Student: Which surface of the target, a type VI secretion protein from Paraburkholderia, does this antibody Fv cover?

The target sequence is: MAAVCLAGLGGCSMLFPSGDKVKWDELTLAASDEANNDSPVAVDVVFVTDKTLLARVAELPASKWFAVRGDLAATFPDSIRYQSWELVPGQRLVVPGEKLRGPRVAGVFVFADYSGPGANRVRVERFNGRLVVQLGDNAFSVSSVK

The starting design is: VH: EVQLQESGPSLVKPSQTLSLTCSVTGDSVTSADWSWIRKFPGNKLEYMGYIKYSGSTYYHPSLKSRISITRDTSKNQYYLQLNSVTTEDTATYYCARLHGAYWGQGTSVTVSS VL: DIVLTQSPATLSVTPGDSVSLSCRASQSVKIYLHWYQQKSHESPRLLIKYASFRRSGIPSRFSGSGSGTDFTLSINSVETEDFGMYFCQQDYSELITFGGGTKLEIK

Computed backbone of the complex, before any changes:
Amino acid sequence: MAAVCLAGLGGCSMLFPSGDKVKWDELTLAASDEANNDSPVAVDVVFVTDKTLLARVAELPASKWFAVRGDLAATFPDSIRYQSWELVPGQRLVVPGEKLRGPRVAGVFVFADYSGPGANRVRVERFNGRLVVQLGDNAFSVSSVK
Amino acid sequence: EVQLQESGPSLVKPSQTLSLTCSVTGDSVTSADWSWIRKFPGNKLEYMGYIKYSGSTYYHPSLKSRISITRDTSKNQYYLQLNSVTTEDTATYYCARLHGAYWGQGTSVTVSS
Amino acid sequence: DIVLTQSPATLSVTPGDSVSLSCRASQSVKIYLHWYQQKSHESPRLLIKYASFRRSGIPSRFSGSGSGTDFTLSINSVETEDFGMYFCQQDYSELITFGGGTKLEIK
């Protein structure tokens, strides 16, 4: 089955797959000794394949994401998937990269369920190397290391 | 550095209300969750309840009918009220940040006629 | 409710001895188990959080292990300042509970 692109219209995803392959070697999640006022932190890595839905997810703070994630994934099962972990202060987890593979993505977000203010959302820029999520006391960061 | 200090009466008569204050410095009462814990004679510890940063409260079920934890953000304090006390409420009372890293010095309360 | 049973109730040792204190939960608390020390006339002091994570500033002779229902606090080469009460505590459930304590005393 092939789609034909017309000038001035949307993309040609059927002939020219859009999005990026997720090729991380591994994901490391590490929580500081006093993360989230010594409370556990839920962390979601969210894979979005649809650009329209990507814009919607990009506007959600973590508090809304964690409240609606089940409904969003059930409503858009081919466009959103996520994997979840819970880390306690001081904990370190390593996830093999093959467990993160899936369809090409329009974007990936990391959400962390901190009790404090802020969006607690980071958009992931690179899809190879080692992905590192560093959960600090009141905020987290995401980086890729080759 | 986070510091907590309990204050209140050391002697309360049965059937009265025990009222304690925790004064917090080095952190805001709206930036964390704050708890009350007591130690009975015989070294038994009981987690009485806590007030979350949002203002929501959680109480031990055995105390739920007579406990109240509140706060005053302008004074950076939070409070324990325990109604209808009996001699079984005689204990050392501690305020602490919820996950146990910071405790007050404790205040001894005796319930006696 | 989750009951934490500590054993032994009292442990008499000489400084320099190595000891293990036990905490058993009535149902799994995963790793949501914490250890406190309380010396006479002092407030409880958090030693080990989440079963095995030693709090910053706690001497390396203290270590914790276990998950699920069976937990151990180990003290390698007890020092004179280590005598006092030791409590385990769980916060796996909203109803936070403590164990009955182990008294570590000089022989």

Tutor: Mostly loops, at Asp33, Glu34, Asn37 to Pro40, Val88, Pro89 and Tyr114 to Pro117, along with the strand residues Glu86, Gly90 and Gln91 and the helical Ser63. Target residues have no prefix, while H: and L: mark the antibody's heavy and light chains, each numbered sequentially. Every structure and binding verdict here is computed, with nothing measured.

Student: Each mutant is compared with the parent sequence, the best design so far. What does L:F53R in CDR-L2 do?

Tutor: It ranks higher and becomes the parent sequence. L:Phe53 lies against Gly90 and Gln91. Arginine gives up Gln91 but stays against Gly90 and hydrogen-bonds to the backbone of Pro89 and Gly90. This stretch probably offers carbonyl oxygens that a long donor side chain can use and a phenyl ring cannot.

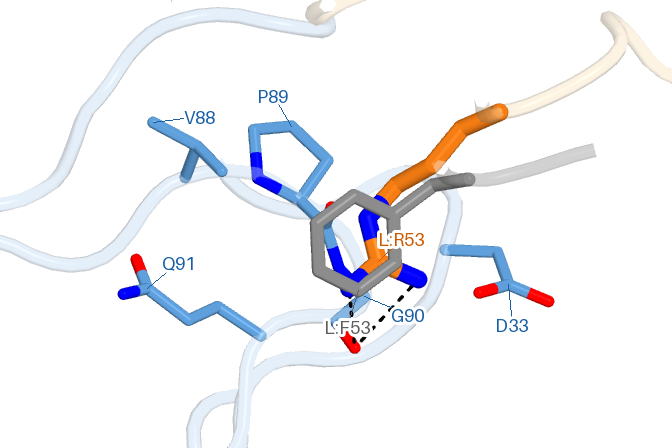
L:F53R near Pro89, Gly90 and Gln91, with the old side chain gray, the new one orange and target residues blue. Each close-up shows one of several predicted models, with close polar atoms joined by dashes; a bond that most other predictions lack is treated as absent in the text.

Student: What about H:R97A in CDR-H3?

Tutor: Predicted affinity decreases sharply. In the parent sequence, H:Arg97 rests against Asn37 and hydrogen-bonds to it, and in the starting design it forms a salt bridge with Asp38. The mutant cannot be placed reliably on the target. Alanine has neither reach nor charge, which suggests that this loop needs a long polar partner.

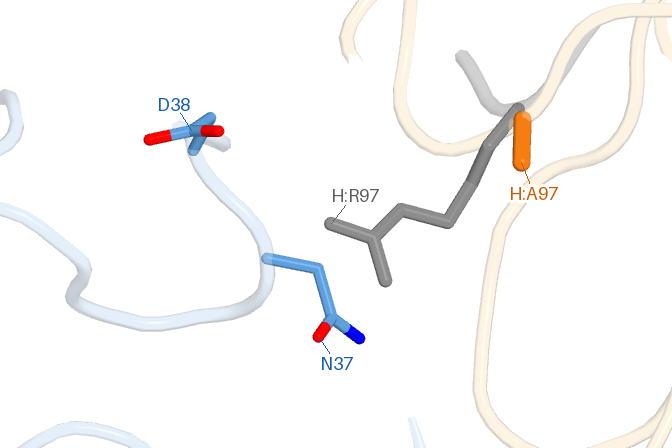
H:R97A overlaid on the parent pose, beside Asn37 and Asp38.

Student: And H:Y53W in CDR-H2 together with L:D91S in CDR-L3?

Tutor: The modelled interaction gets stronger, and both substitutions are carried forward. H:Tyr53 covers Ser115 and Gly116, while the larger tryptophan also reaches Ser63 and Pro117. A broad ring suits glycine and proline, which let it lie close. Neither L:Asp91 nor L:Ser91 makes a lasting target contact. The extra coverage is a plausible explanation, but the two contributions cannot be separated.

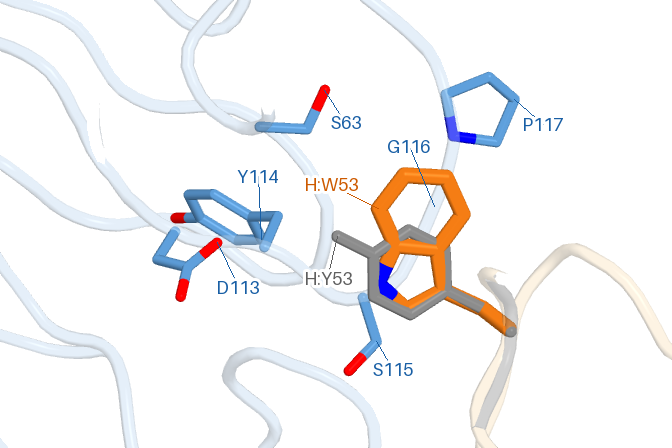
H:Y53W beside Ser63, Ser115, Gly116 and Pro117.

Student: How does H:W53Y with H:R97N fare?

Tutor: That mutant is much less likely to bind, by the model, and its position on the target is uncertain. It removes the tryptophan spanning Ser63 and Ser115 to Pro117, and the arginine engaging Asn37 and, in this parent sequence, Asp38. Earlier designs dock with tyrosine, so I suspect the short, uncharged asparagine more, although it is not tested alone.

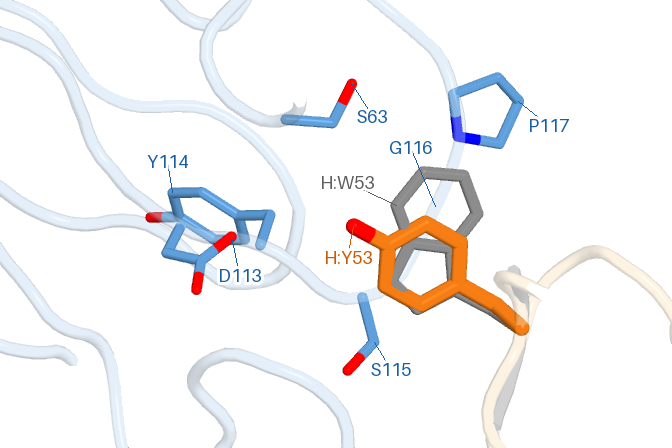
H:W53Y overlaid on the parent pose, near Ser63 and Ser115 to Pro117.

Student: What happens with H:H99P, also in CDR-H3?

Tutor: It is predicted to impair binding. H:His99 sits against Asp38 and Ser39 and hydrogen-bonds to Ser39. Proline keeps only the contact with Asp38. Its side chain cannot hydrogen-bond and it restricts the backbone, so the loss of Ser39, and perhaps a stiffer loop, may account for the drop.

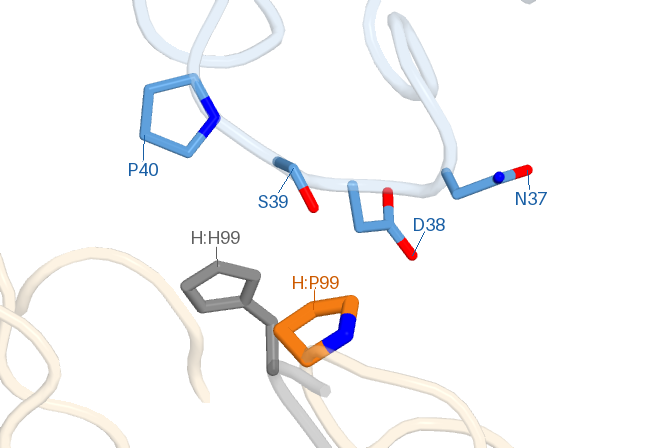
H:H99P beside Asp38 and Ser39.

Student: How about L:Y50E in CDR-L2?

Tutor: It ranks far lower. L:Tyr50 does two jobs, hydrogen-bonding to the backbone of Asp38 and nestling against Pro40, Val88 and Pro89. With glutamate, no dependable binding arrangement emerges. A carboxylate is probably a poor match for three nonpolar residues, and it could also repel Asp38.

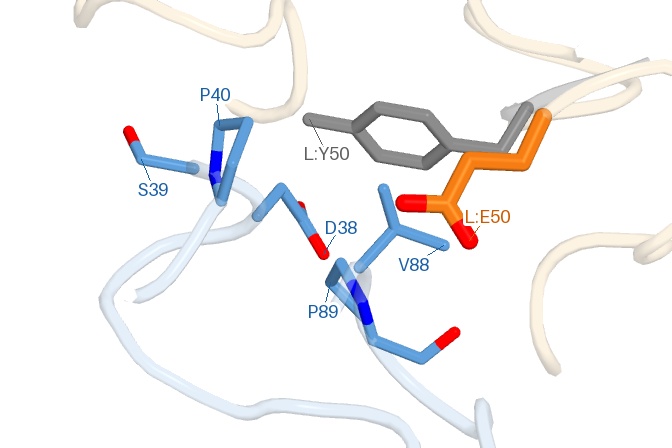
L:Y50E overlaid on the parent pose, among Asp38, Pro40, Val88 and Pro89.

Student: Suppose L:Y50H is combined with H:S31Q in CDR-H1?

Tutor: The modelled interaction gets much weaker, and the docking is unresolved. H:Ser31 hydrogen-bonds to Asn37 through its backbone, which glutamine could in principle also do. Histidine keeps a ring at L:50, but a smaller, more polar one. This pair alone cannot tell us which substitution is responsible.

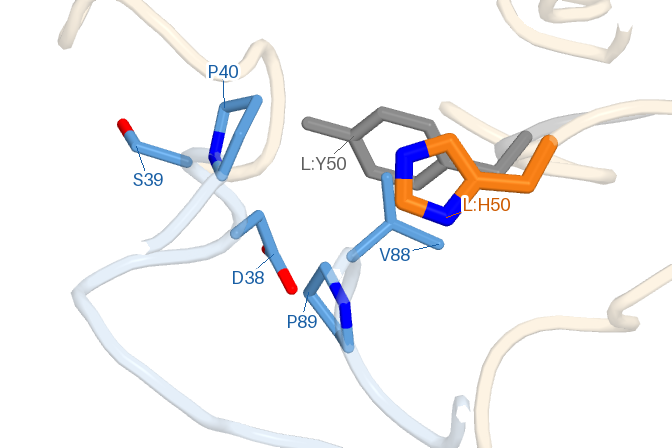
L:Y50H overlaid on the parent pose, near Asp38, Pro40, Val88 and Pro89.

Student: What do H:L98V in CDR-H3 and L:I31L in CDR-L1 do together?

Tutor: Predicted affinity decreases. H:Leu98 only grazes Asn37, as does valine. L:Ile31 leans on Val88, but leucine fails to hold that contact, and elsewhere H:Asp33 loses its hydrogen bond to Ser115. Both substitutions stay hydrophobic yet move a branch point, so shape may matter here, though neither can be blamed individually.

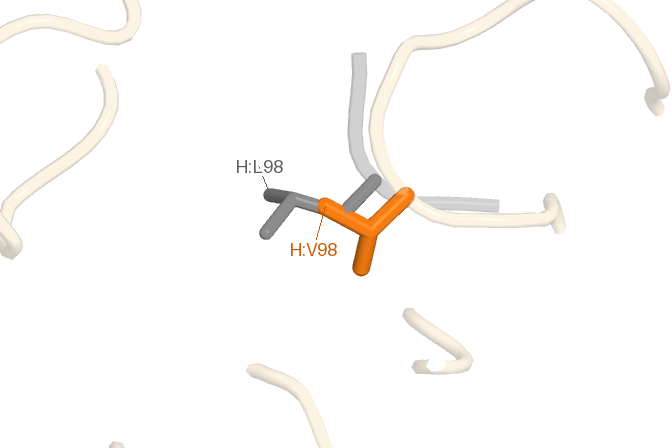
H:L98V, with no target residue near enough to be drawn.

Student: And L:Y50H by itself?

Tutor: It is predicted to impair binding severely, again leaving no trustworthy placement. Histidine is therefore enough to do the damage without H:S31Q. Aromatic character alone seems insufficient: the ring may be too short to reach the Asp38 backbone while covering Pro40, Val88 and Pro89.

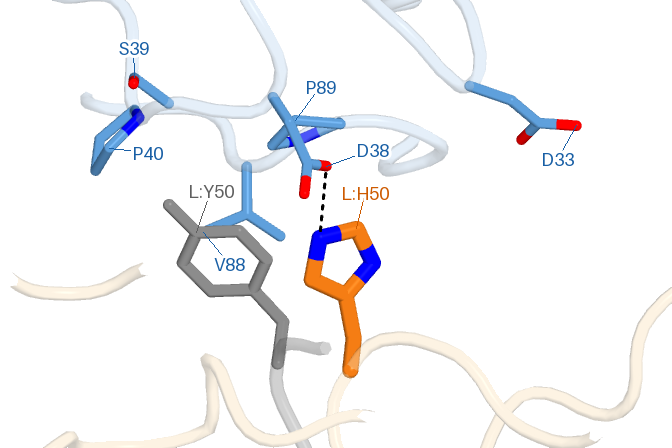
L:Y50H near Asp38, Pro40, Val88 and Pro89.

Student: What comes of L:L95P with L:I96F, both in CDR-L3?

Tutor: This mutant is more likely to bind, by the model, and becomes the parent sequence. Neither position touches the target consistently, before or after, so the contacts do not explain the gain. Proline might steady the loop and phenylalanine might fill space between the antibody chains, but that is conjecture.

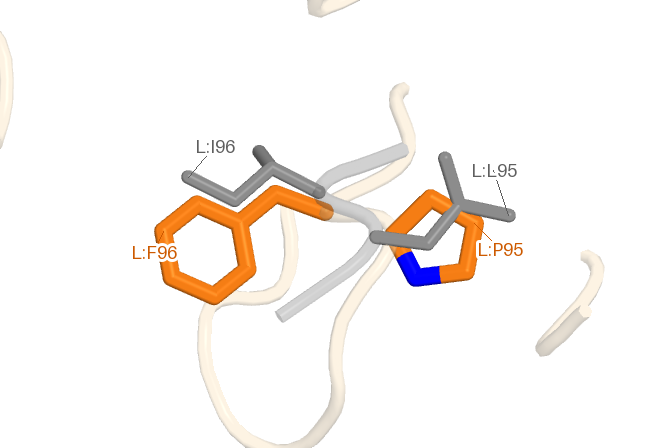
L:L95P and L:I96F, with no target residue close enough to appear.

Student: Does L:S56Q in CDR-L2 change anything?

Tutor: It ranks about the same, so the parent sequence stays. L:Ser56 just brushes Glu34, and the longer glutamine does no more. Exchanging one neutral polar side chain for another seems to matter little at this edge of the interface.

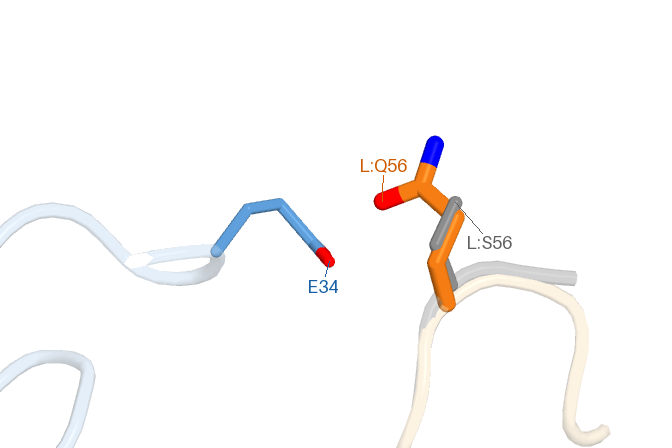
L:S56Q next to Glu34.

Student: What about H:D33N in CDR-H1 with L:Y50K?

Tutor: Predicted affinity decreases greatly, and the model cannot settle on a complex. In the parent sequence, H:Asp33 hydrogen-bonds to Ser115, which asparagine might also manage. Lysine can donate a hydrogen bond but lacks the flat face that L:Tyr50 presents to Pro40, Val88 and Pro89. Given the other L:50 mutants, it is the likelier cause, and the effect of H:D33N remains unknown.

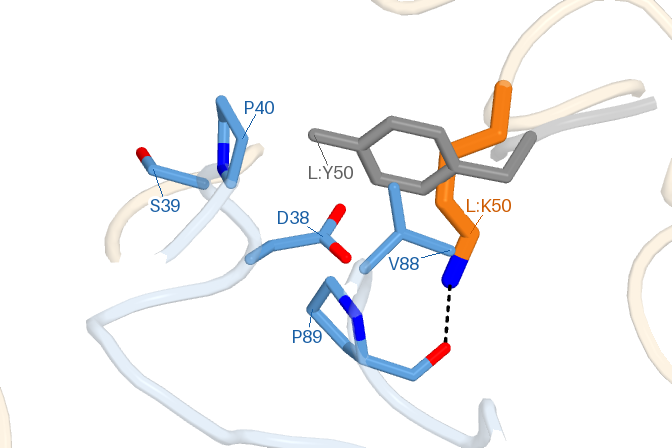
L:Y50K near Asp38, Pro40, Val88 and Pro89.

Student: How does H:R97K compare?

Tutor: It ranks lower. Lysine both touches and hydrogen-bonds to Asn37, just as arginine does, so the contacts leave the difference unexplained. Length and positive charge may be what preserve the docking that is lost with alanine, while arginine's broad guanidinium group may offer better geometry.

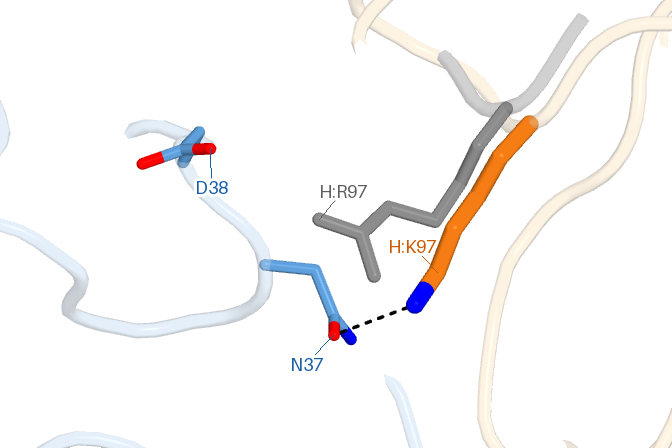
H:R97K beside Asn37 and Asp38.

Student: And the framework substitution L:K49R together with L:Y50L?

Tutor: The pair is far less likely to bind, by the model, with no reliable docking. L:Lys49 hydrogen-bonds to the backbone of the target's Asp33 and lies against Asp38, forming a salt bridge. Arginine keeps that charge but is bulkier. Leucine could suit the nonpolar patch under L:Tyr50, but its side chain cannot hydrogen-bond to Asp38. Either substitution could contribute.

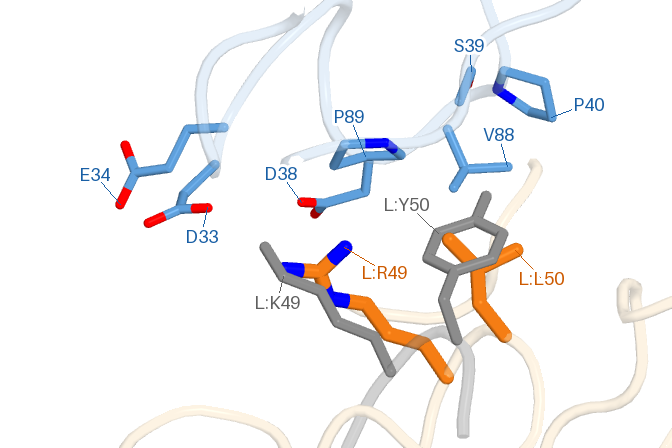
L:K49R and L:Y50L near the target's Asp33, Asp38, Pro40, Val88 and Pro89.

Student: What is the outcome for H:S31T with L:Y50R?

Tutor: The modelled interaction gets far weaker, and the binding orientation is unclear. Threonine retains the backbone that H:Ser31 uses to bond with Asn37, so suspicion falls mainly on L:Y50R, though it is not isolated. Arginine helps at L:53, but here it would put a flexible, charged group where tyrosine meets two prolines and a valine.

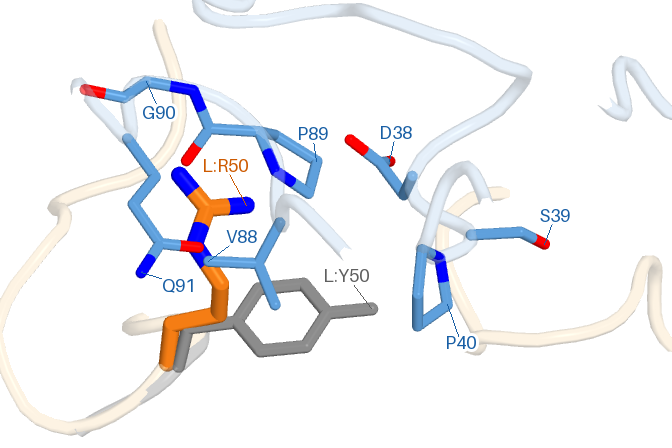
L:Y50R overlaid on the parent pose, near Asp38, Pro40, Val88 and Pro89.

Student: How do H:A101M in CDR-H3 and L:S56D fare?

Tutor: They rank much lower. Methionine presses against Asp38, which H:Ala101 hardly reaches, and L:Asp56 puts a negative charge near Glu34, which serine only skims. Meanwhile, L:Arg53 gains a salt bridge with the target's Asp33 and loses its hydrogen bond to the Gly90 backbone. Repulsion from Glu34 and nonpolar crowding of Asp38 are both plausible causes, and the new contacts evidently do not compensate.

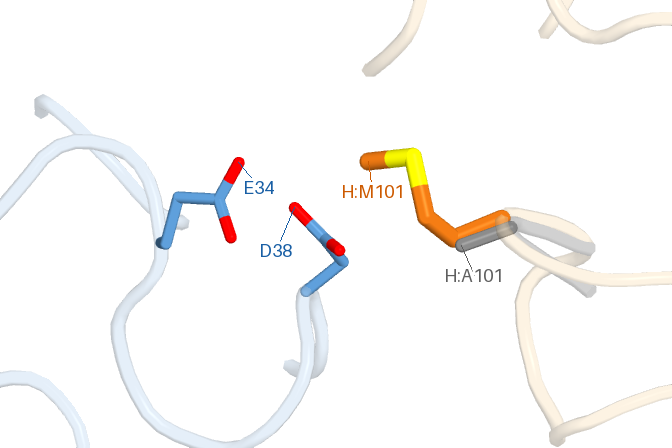
H:A101M with the target's Glu34 and Asp38.

Student: And L:S56N?

Tutor: Predicted affinity is essentially unchanged, so the substitution is not kept. Like serine, asparagine makes only glancing contact with Glu34. Since it resembles aspartate without the charge, this fits the idea of repulsion in the previous mutant, without ruling out the methionine.

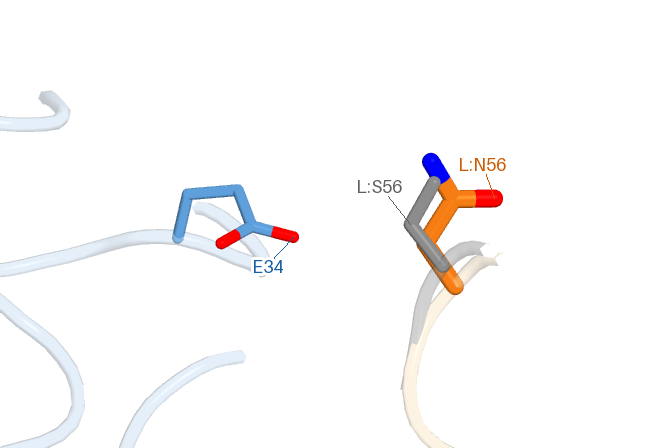
L:S56N next to Glu34.

Student: Which design comes out best overall?

Tutor: The one carrying H:Y53W, L:F53R, L:D91S, L:L95P and L:I96F. It ranks far higher than the starting design, and its interface is predicted with confidence.

Its sequence is: VH: EVQLQESGPSLVKPSQTLSLTCSVTGDSVTSADWSWIRKFPGNKLEYMGYIKWSGSTYYHPSLKSRISITRDTSKNQYYLQLNSVTTEDTATYYCARLHGAYWGQGTSVTVSS VL: DIVLTQSPATLSVTPGDSVSLSCRASQSVKIYLHWYQQKSHESPRLLIKYASRRRSGIPSRFSGSGSGTDFTLSINSVETEDFGMYFCQQSYSEPFTFGGGTKLEIK

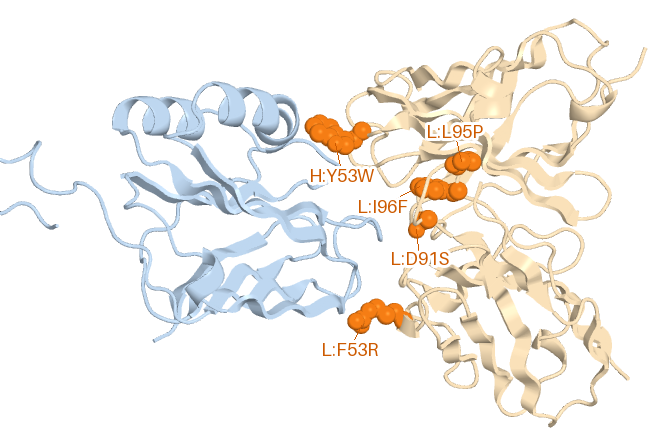
The whole final complex, with the target pale blue, the antibody pale orange and side chains that differ from the start as orange spheres.

Student: So what does this target want from a binder?

Tutor: The predictions favor tyrosine at L:50, covering Pro40, Val88 and Pro89 while hydrogen-bonding to the Asp38 backbone. Around Asn37 to Ser39 they favor arginine at H:97 and histidine at H:99, and at L:53 an arginine that reaches the backbone of Pro89 and Gly90. A broad tryptophan at H:53 appears to suit Ser63 and Ser115 to Pro117, though it arrives with L:D91S. The CDR-L3 pair L:Pro95 and L:Phe96 is favored without a contact to explain it.

The best design also keeps L:Lys49 paired with Asp38, L:Ile31 and L:Tyr32 against Val88, and hydrogen bonds from L:Tyr32 to Glu86, H:Asp33 to Ser115 and the H:Ser31 backbone to Asn37, although none of these positions is tested alone. L:56 accepts serine, asparagine or glutamine.

The predictions argue against replacing L:Tyr50, shortening or neutralizing H:Arg97, and putting proline at H:99. More tentatively, they discourage an acid beside Glu34 or extra nonpolar bulk against Asp38.